# Side-chain requirements for a nanobody against flowering-promoting factor 1-like protein 1

A surface that mixes hydrophobic side chains, charges and exposed backbone poses a chemical problem: a binder must cover the nonpolar groups without stripping the polar ones of hydrogen-bond partners. The site examined here, on flowering-promoting factor 1-like protein 1 from rosids, presented this mixture across loops, strands and a helical region.

Target sequence: MITRILHYYGGSQQQRMRRKILLHLPTNEVVSSYGSLEKILKGLGWERYYSDADHLLQFHKRTSIDLISLPRDFSKFNSIHMYDIVVKNPNVFHVRDM

Starting nanobody (VHH) sequence: QVQLQESGGGLVQPGGSLRLSCAASGFTFSIIKMSWVRQAPGEGREWVSSIHKRDGSTYYDDSVKGRFTIARDNVKNTLYLLMDSLKSDDTAVYYCTTPVLDRDTYVFDDVWGQGTQVTVSS

Predicted starting complex, target first:
């Protein structure tokens, strides 16, 4: 639950919140929703995996050991999930600072 | 924690058969998919086969279709790979692996066994 909107600057009171973004390299576009992410993943051979966990959005590939599991609430999508997506889809995504 | 141990490898002639086993222990209720992966000398790891717990669906690499069969014994928590019509190209260390959901991040981390050697030599 990272709030990115406010930074206070001054002596010892400054706190900085840095937010990561997931970049789709072929289009050079930021992944800003699960709708766009799912479309990209389906194009890469991922399929929805339906489990009993209603709070999760999950994907599998038939020809891979890999599974992707994401919090269904996009506001909880953070850098840990982004890096997991990068390592499971080589040369397709990049994580960078905002 | 989930732990995996492979067994059943060995030396076999071309055309022969082997059955590999993977015993799963620990918190196995979290297992949703199990896979076999192999690594030949000087090569990267190659996915071989998977079985999904929920619907029992199975998937195979094209190079092993019709020769290998993956199966799971839910009572024993044991995964099998039945290998028939073995070829020299099947020579590798065979690993059992399963993704385990991290309860804090909801990311899957893979658990691996130590592997079992299969050698097919003429």
């Amino acid at each position: 639950m990272i709030t990115r909107i406010l930074h206070y600057y001054g002596g010892s009171q400054q706190q900085r919140m840095r937010r990561k973004i997931l970049l789709h390299l072929p289009t050079n576009e930021v992944v800003s929703s699960y709708g766009s992410l799912e479309k990209i993943l389906k194009g890469l051979g991922w399929e929805r995996y339906y489990s009993d966990a209603d709070h999760l959005l999950q994907f599998h590939k038939r020809t891979s050991i890999d599974l992707i599991s994401l919090p269904r609430d996009f506001s909880k999508f953070n850098s840990i999930h982004m890096y997991d997506i990068v390592v499971k889809n080589p040369n397709v995504f990049h994580v960078r600072d905002m | 924690q989930v732990q995996l141990q492979e067994s059943g490898g060995g030396l076999v002639q071309p055309g022969g058969s082997l059955r590999l086993s993977c015993a799963a222990s620990g918190f196995t209720f979290s297992i949703i998919k199990m896979s076999w992966v192999r690594q030949a000398p000087g090569e990267g790891r190659e996915w071989v086969s998977s079985i999904h717990k929920r619907d029992g669906s199975t998937y195979y690499d094209d190079s092993v279709k019709g020769r290998f069969t993956i199966a799971r014994d839910n009572v024993k928590n044991t995964l099998y790979l039945l290998m028939d019509s073995l070829k020299s190209d099947d020579t590798a260390v065979y690993y059992c692996t399963t993704p385990v959901l991290d309860r804090d991040t909801y990311v899957f981390d893979d658990v691996w066994g130590q592997g079992t050697q299969v050698t097919v030599s003429s």

All structures were predicted, and each reported effect rested on a computed assessment of the interface rather than on a measurement. Numbering runs sequentially along each chain and follows no antibody scheme. Each variant was made from the baseline, the best design up to that point.

## K33Y+Y59F+F108Y

In the binder's first complementarity-determining region (CDR1), Lys33 hydrogen-bonded to the backbone of target Ser64 and Asp66 and lay against Ile65 and Leu67. Tyr59 in CDR2 touched target Arg62, while Phe108 in CDR3 covered target Gln58 and Leu67 through Ser69. With all three swapped, predicted affinity fell far below the baseline. No reliable pose emerged, so the loss of lysine's hydrogen bonds was only one possible cause.

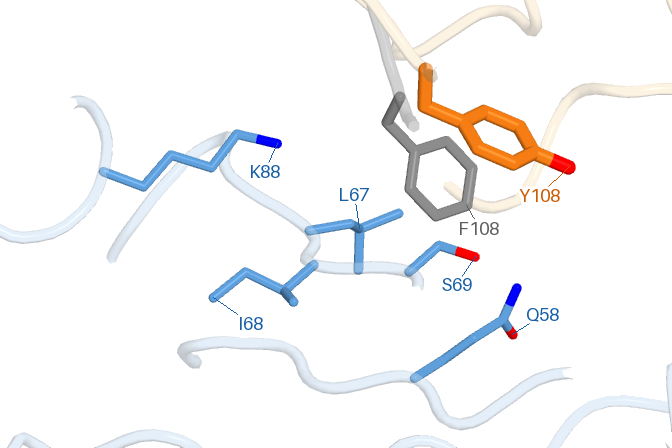
F108Y is overlaid on the earlier pose near target Gln58, Leu67 and Ser69, with the old side chain gray, the new one orange and target residues blue. In every panel, a dashed line is a polar contact in that particular model; the text follows the consensus of the predictions, so the two can differ.

## R54V

Arg54 in CDR2 donated a hydrogen bond to the backbone of target Tyr50. Carrying R54V, the binder was predicted to roughly match the baseline, and the swap was not kept. Valine only grazed target Tyr49, suggesting that the arginine's bond contributed little.

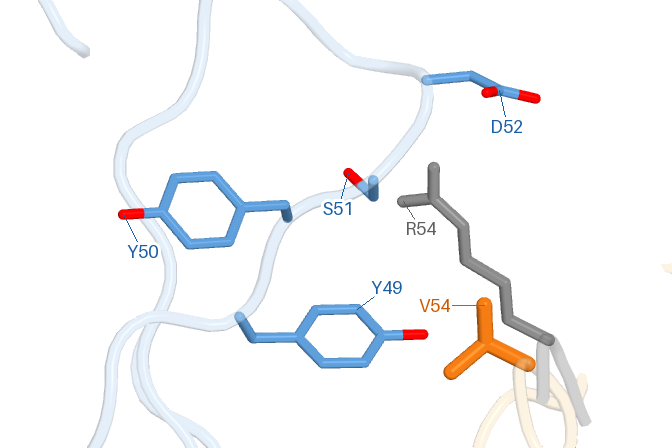
R54V is shown beside target Tyr49 and Tyr50.

## I32K+K33A+H52N

These swaps replaced the binder's loop-binding Lys33, its neighbor Ile32, which rested on target Tyr49 and Leu67, and CDR2 His52, which met target His60. The computed effect on binding was strongly unfavorable. The binder could not be placed with confidence, perhaps because it had lost both hydrophobic packing and a hydrogen-bond donor.

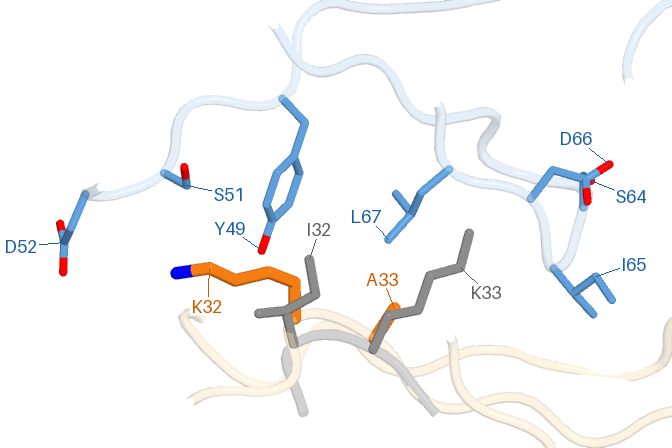
K33A and I32K are overlaid on the earlier pose near target Tyr49 and Ser64 through Leu67.

## P99N+Y106F+D110P

Within CDR3, Pro99 touched target Leu67, Tyr106 contacted target His55 and Leu56 and bonded through its backbone to Ser69, and Asp110 sat near the like-charged target Asp66. Swapping all three greatly destabilized the modelled complex. No dependable pose remained to explain this, although removing one proline and introducing another could have reshaped the loop.

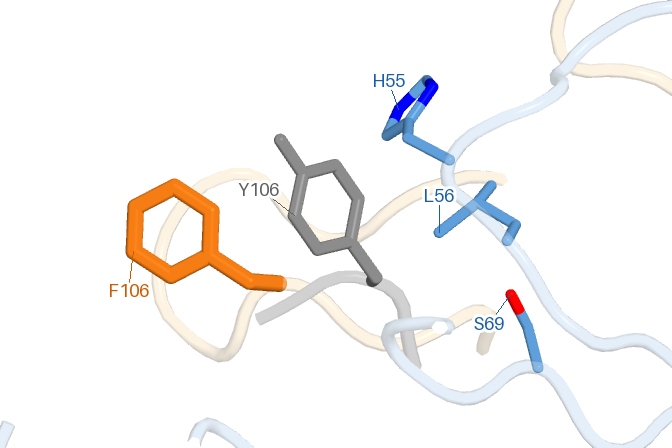
Y106F is overlaid on the earlier pose beside target His55, Leu56 and Ser69.

## T105A

Thr105 in CDR3 leaned on target Ile80 and made a backbone hydrogen bond to His81. The alanine variant had far lower predicted affinity than the baseline, and its placement was uncertain. Because alanine retains the backbone groups, the threonine side chain probably mattered, through packing or by shaping the loop.

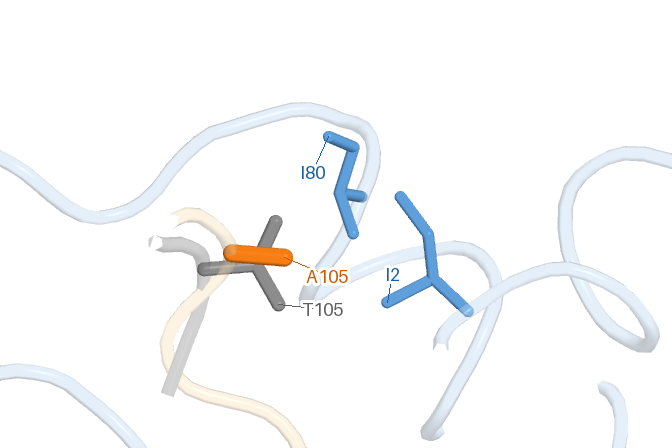
T105A is shown with target Ile2 and Ile80.

## H52L+R54V+V107I

Binder His52 and Arg54 contacted target His60 and Tyr50, respectively, while Val107 in CDR3 lay against the target's helical His81 and Asp84. With these swaps, the predicted interaction was stronger, and the variant became the baseline.

Binder Ile107 additionally reached target Ile80, Val54 settled against target Tyr49, and Leu52 brushed target Tyr49 and His60. Binder Lys33 lost its contacts with target Ile65 and Asp66. Added nonpolar packing plausibly explained the gain, though no single swap could be credited.

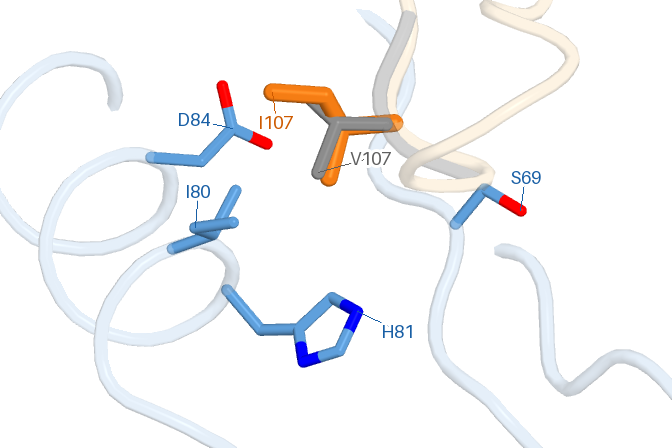
V107I is shown against target Ile80, His81 and Asp84.

## L101Y+I107L+F108H

In CDR3, Leu101 skimmed target Leu56, Gln58 and Ser69, and Ile107 engaged the helix. Binder Phe108 covered the strands, now with a backbone bond to target Lys88. The three swaps were predicted to be unfavorable for binding.

Binder Tyr101 found no steady partner, Leu107 lost target His81, and His108 touched target Leu67 and bonded to Ser69. Binder Thr105 also lost both helix contacts, which may have outweighed a new backbone bond from Ile32 to target Tyr49.

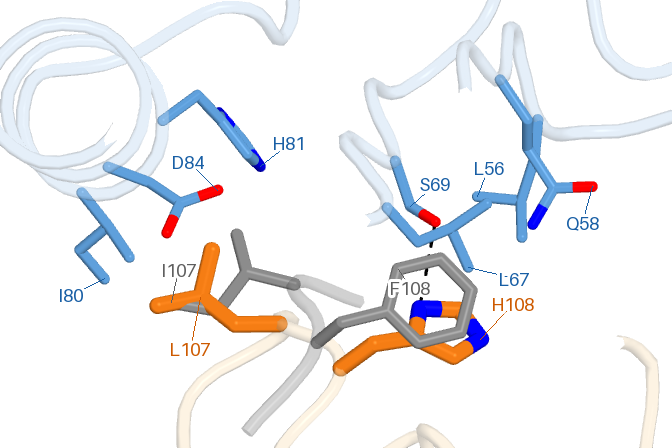
F108H and I107L are shown with target Leu67, Ser69, Ile80, His81 and Asp84.

## L52I+Y59L+F108H

Binder Leu52 lightly touched target Tyr49 and His60, Tyr59 met target Arg62, and Phe108 spanned the strands. These swaps left the predicted stability of the complex about the same and were not retained.

Binder Ile52 contacted target Tyr49, Leu59 kept target Arg62, and His108 touched target Leu67 and bonded to Lys88. Gains, including a bond from binder Lys33 to target His60, may have balanced reduced packing on target Ile65 and Leu67.

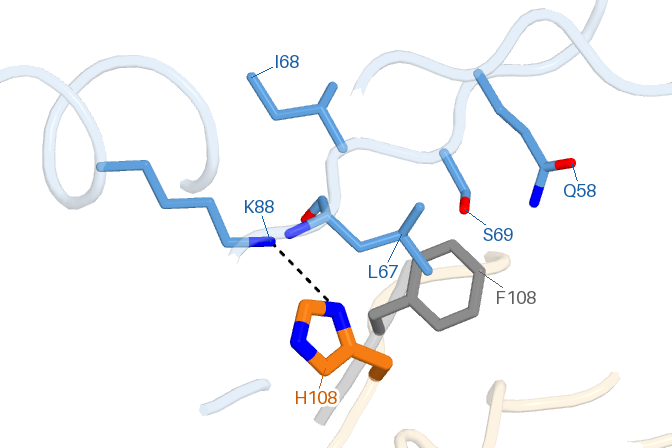
F108H is shown among target Gln58, Leu67, Ser69 and Lys88.

## I32F+S35R+Y59W

Larger residues replaced binder Ile32, which touched target Tyr49 and Leu67, CDR1 Ser35, which touched target Ile65, and Tyr59, beside target Arg62. Predicted affinity dropped sharply, and no pose was trustworthy. Forcing a long, charged arginine against the hydrophobic target Ile65 was a plausible cause, but was not tested alone.

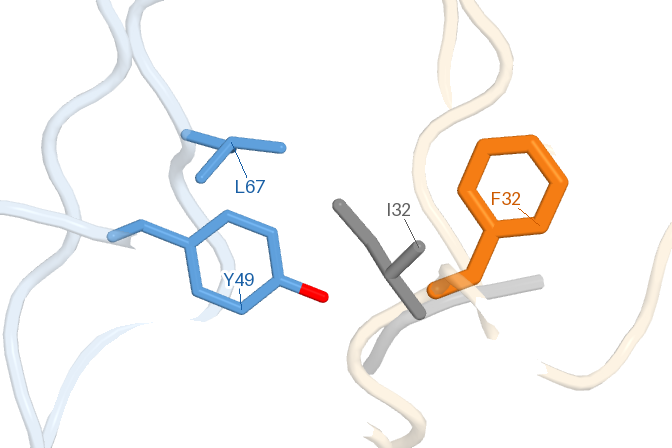
I32F is shown beside target Tyr49 and Leu67.

## S50E

Ser50 in CDR2 made only glancing contact with target Ser64. With glutamate there, the binder was expected to interact far more weakly than the baseline. No reliable pose was found; the position may lack the room or the access to water that a carboxylate needs.

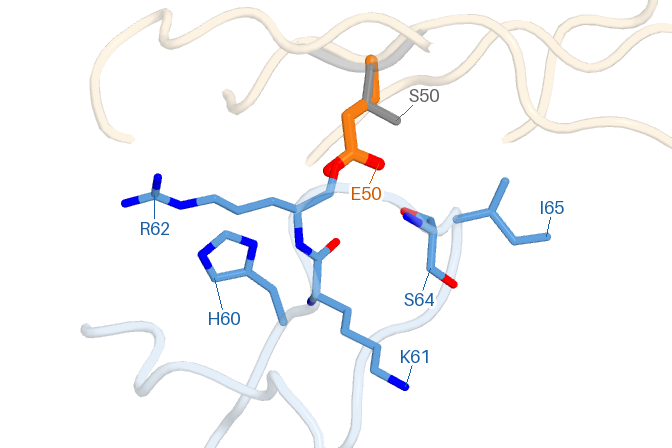
S50E is overlaid on the earlier pose near target His60, Arg62 and Ser64.

## I107L

Binder Ile107 contacted target Ile80, His81 and Asp84. Its swap to leucine was computed to be neutral for binding, and isoleucine stayed. Leucine kept the latter two contacts but missed target Ile80, implying that this contact was dispensable here.

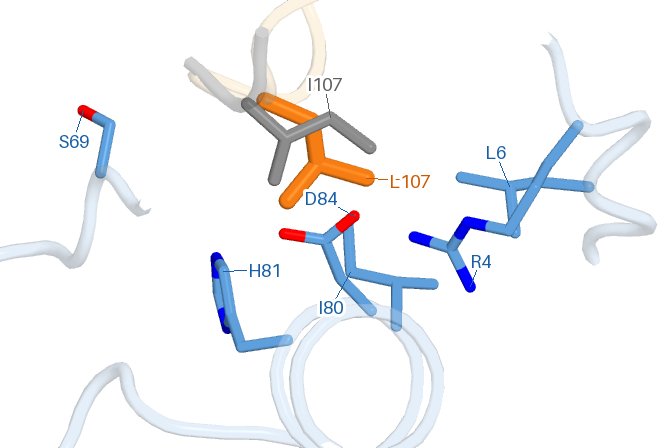
I107L is shown with target Ile80, His81 and Asp84.

## K33R

In this baseline, binder Lys33 bonded to the backbone of target Lys61 and Ser64 and rested on Leu67. The swap to arginine destabilized the predicted complex.

Arginine kept both bonds and added others to target His60 and the Arg62 backbone, but left Leu67. Despite some gains elsewhere, binder Ser35 and framework Trp47 lost their packing on target Ile65 and Ser64, respectively. The larger guanidinium group may have disturbed the fit around this loop.

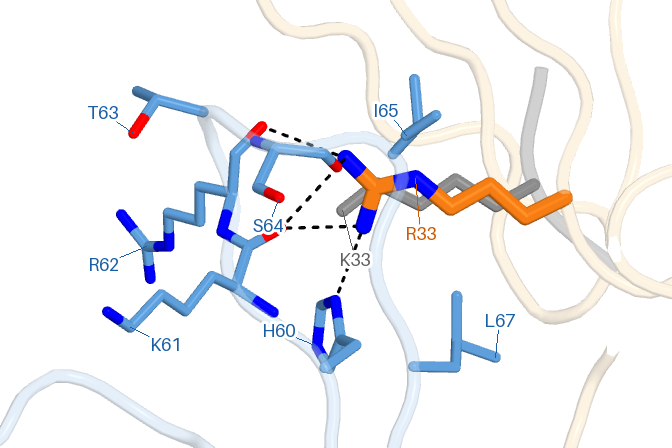
K33R is shown with target His60 through Ile65 and Leu67.

## F29G+R103E+D110H

Phe29 in CDR1 and Arg103 in CDR3 had no persistent target contacts, whereas binder Asp110 lay near target Asp66. The variant had higher predicted affinity and became the baseline.

Binder His110 packed against target Ile65 and bonded to its backbone, while Gly29 and Glu103 still lacked steady partners. Exchanging charge repulsion for direct contact was a likely explanation, although D110H was not isolated.

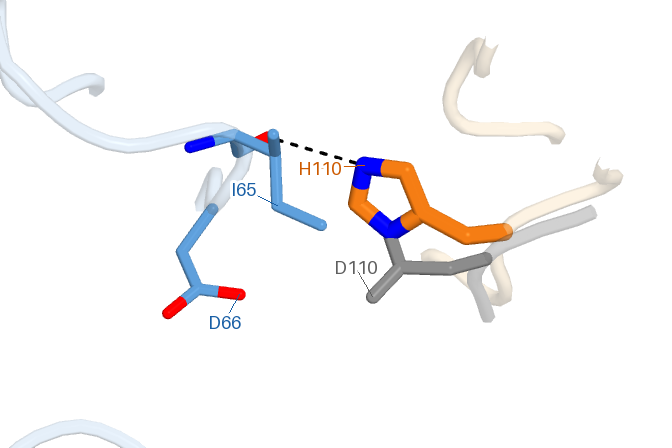
D110H is shown beside target Ile65 and Asp66.

## K33E+V54R+D109R

Binder Lys33 held the backbone of target Lys61 and Ser64, Val54 touched target Tyr49, and CDR3 Asp109 had no steady partner. Carrying these swaps, the binder formed a far weaker modelled interaction.

Binder Glu33 only grazed the loop, whereas Arg54 still met target Tyr49 and Arg109 remained unengaged. Suspicion fell on K33E, since a carboxylate cannot donate hydrogen bonds to backbone carbonyls.

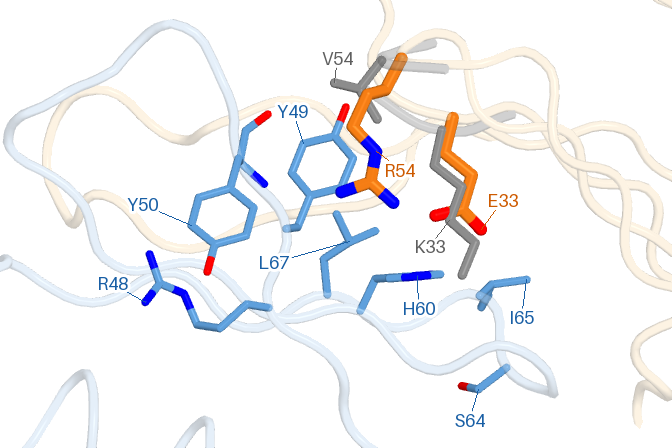
K33E and V54R are shown with target Tyr49, His60, Ser64 and Leu67.

## F108A

Binder Phe108 now lay across target Leu67, Ile68 and Ser69. Shortening it to alanine was predicted to favor binding, and this variant became the baseline.

Alanine kept target Leu67 and restored the backbone bond to Lys88. Binder Val54 gained a backbone bond to target Tyr49, although Lys33 slipped off target Leu67. Removing the ring may have let the binder seat more comfortably.

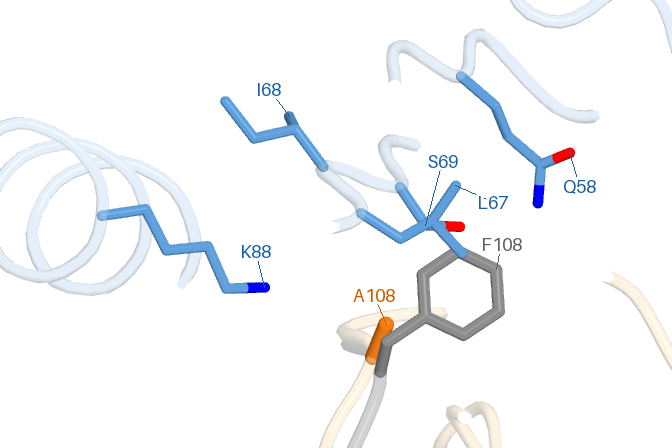
F108A is shown with target Leu67, Ile68, Ser69 and Lys88.

## I32F+K33W+S35L

In CDR1, Ile32 engaged target Tyr49 and Leu67, Lys33 bonded to target His60 and the Lys61 and Ser64 backbone, and Ser35 brushed target Ile65. Enlarging all three severely destabilized the computed complex.

Each new side chain packed against the target, but Trp33 made none of lysine's hydrogen bonds, and binder Trp47, Val54 and Thr97 lost contacts. Extra hydrophobic surface apparently could not compensate.

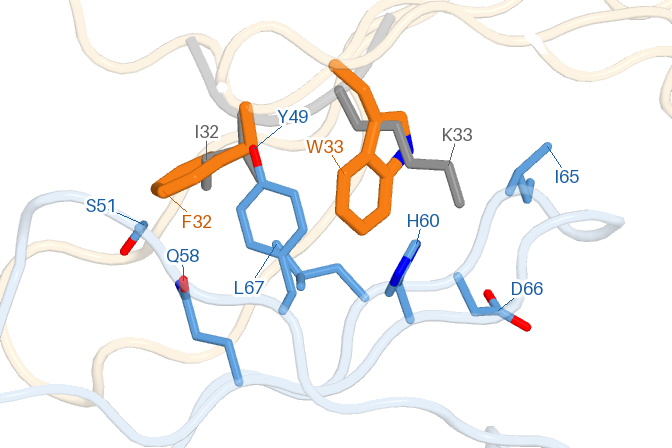
K33W and I32F are shown with target Tyr49, Gln58, His60 and Leu67.

## S50H+L101Y+A108K

Binder Ser50 and Leu101 lightly touched target Ser64 and the strands, respectively, while Ala108 engaged target Leu67 and Lys88. The variant's predicted affinity was far below the baseline.

Binder His50 bonded to the backbone of target Arg62 and Ser64, and Tyr101 met target Leu56. However, Lys108 lost the bond to target Lys88, and bonds to target His60 and Tyr49 also disappeared. Crowding at the loop or repulsion between the lysines could have been responsible.

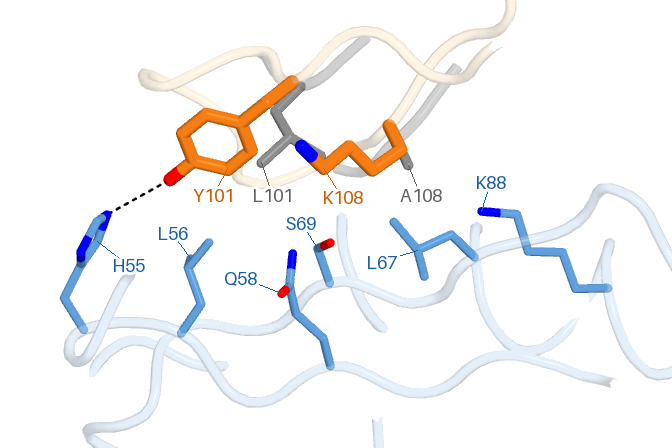
A108K and L101Y are shown with target Leu56, Leu67 and Lys88.

## The resulting design and the target's preferences

The best design carried F29G+H52L+R54V+R103E+V107I+F108A+D110H. Its interface was modelled with confidence, and its predicted binding was far better than that of the starting nanobody.

Final sequence: QVQLQESGGGLVQPGGSLRLSCAASGFTGSIIKMSWVRQAPGEGREWVSSILKVDGSTYYDDSVKGRFTIARDNVKNTLYLLMDSLKSDDTAVYYCTTPVLDEDTYIADHVWGQGTQVTVSS

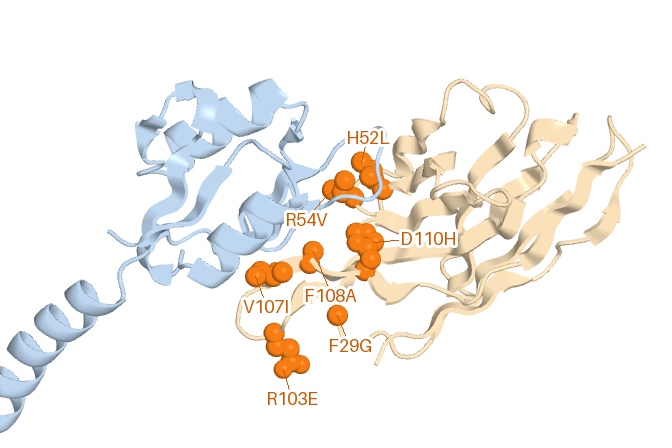
The final complex is shown with the target pale blue, the binder pale orange and the side chains that differ from the start as orange spheres.

The predictions favored a slender hydrogen-bond donor, lysine, at binder position 33, facing target His60 and the adjoining backbone; even arginine fared worse. Around that target loop, binder Trp47, Tyr59, Thr97 and framework Trp112 supplied packing. As parts of combined swaps, aliphatic residues at binder positions 52 and 54 were favored beside Ile32 on target Tyr49, as was histidine in place of an acid at 110, near target Asp66.

Against the target helix, the predictions favored threonine at binder position 105 and either isoleucine or leucine at 107. Over the strands, binder Pro99 and Tyr106 provided contact, and alanine served better than phenylalanine at 108. The models argued against glutamate at binder position 50 and, less certainly because the swaps came in groups, against bulk or charge at 32 and 35 or moving the CDR3 proline. Overall, they favored compact nonpolar packing that preserved the hydrogen bonds to the target loop.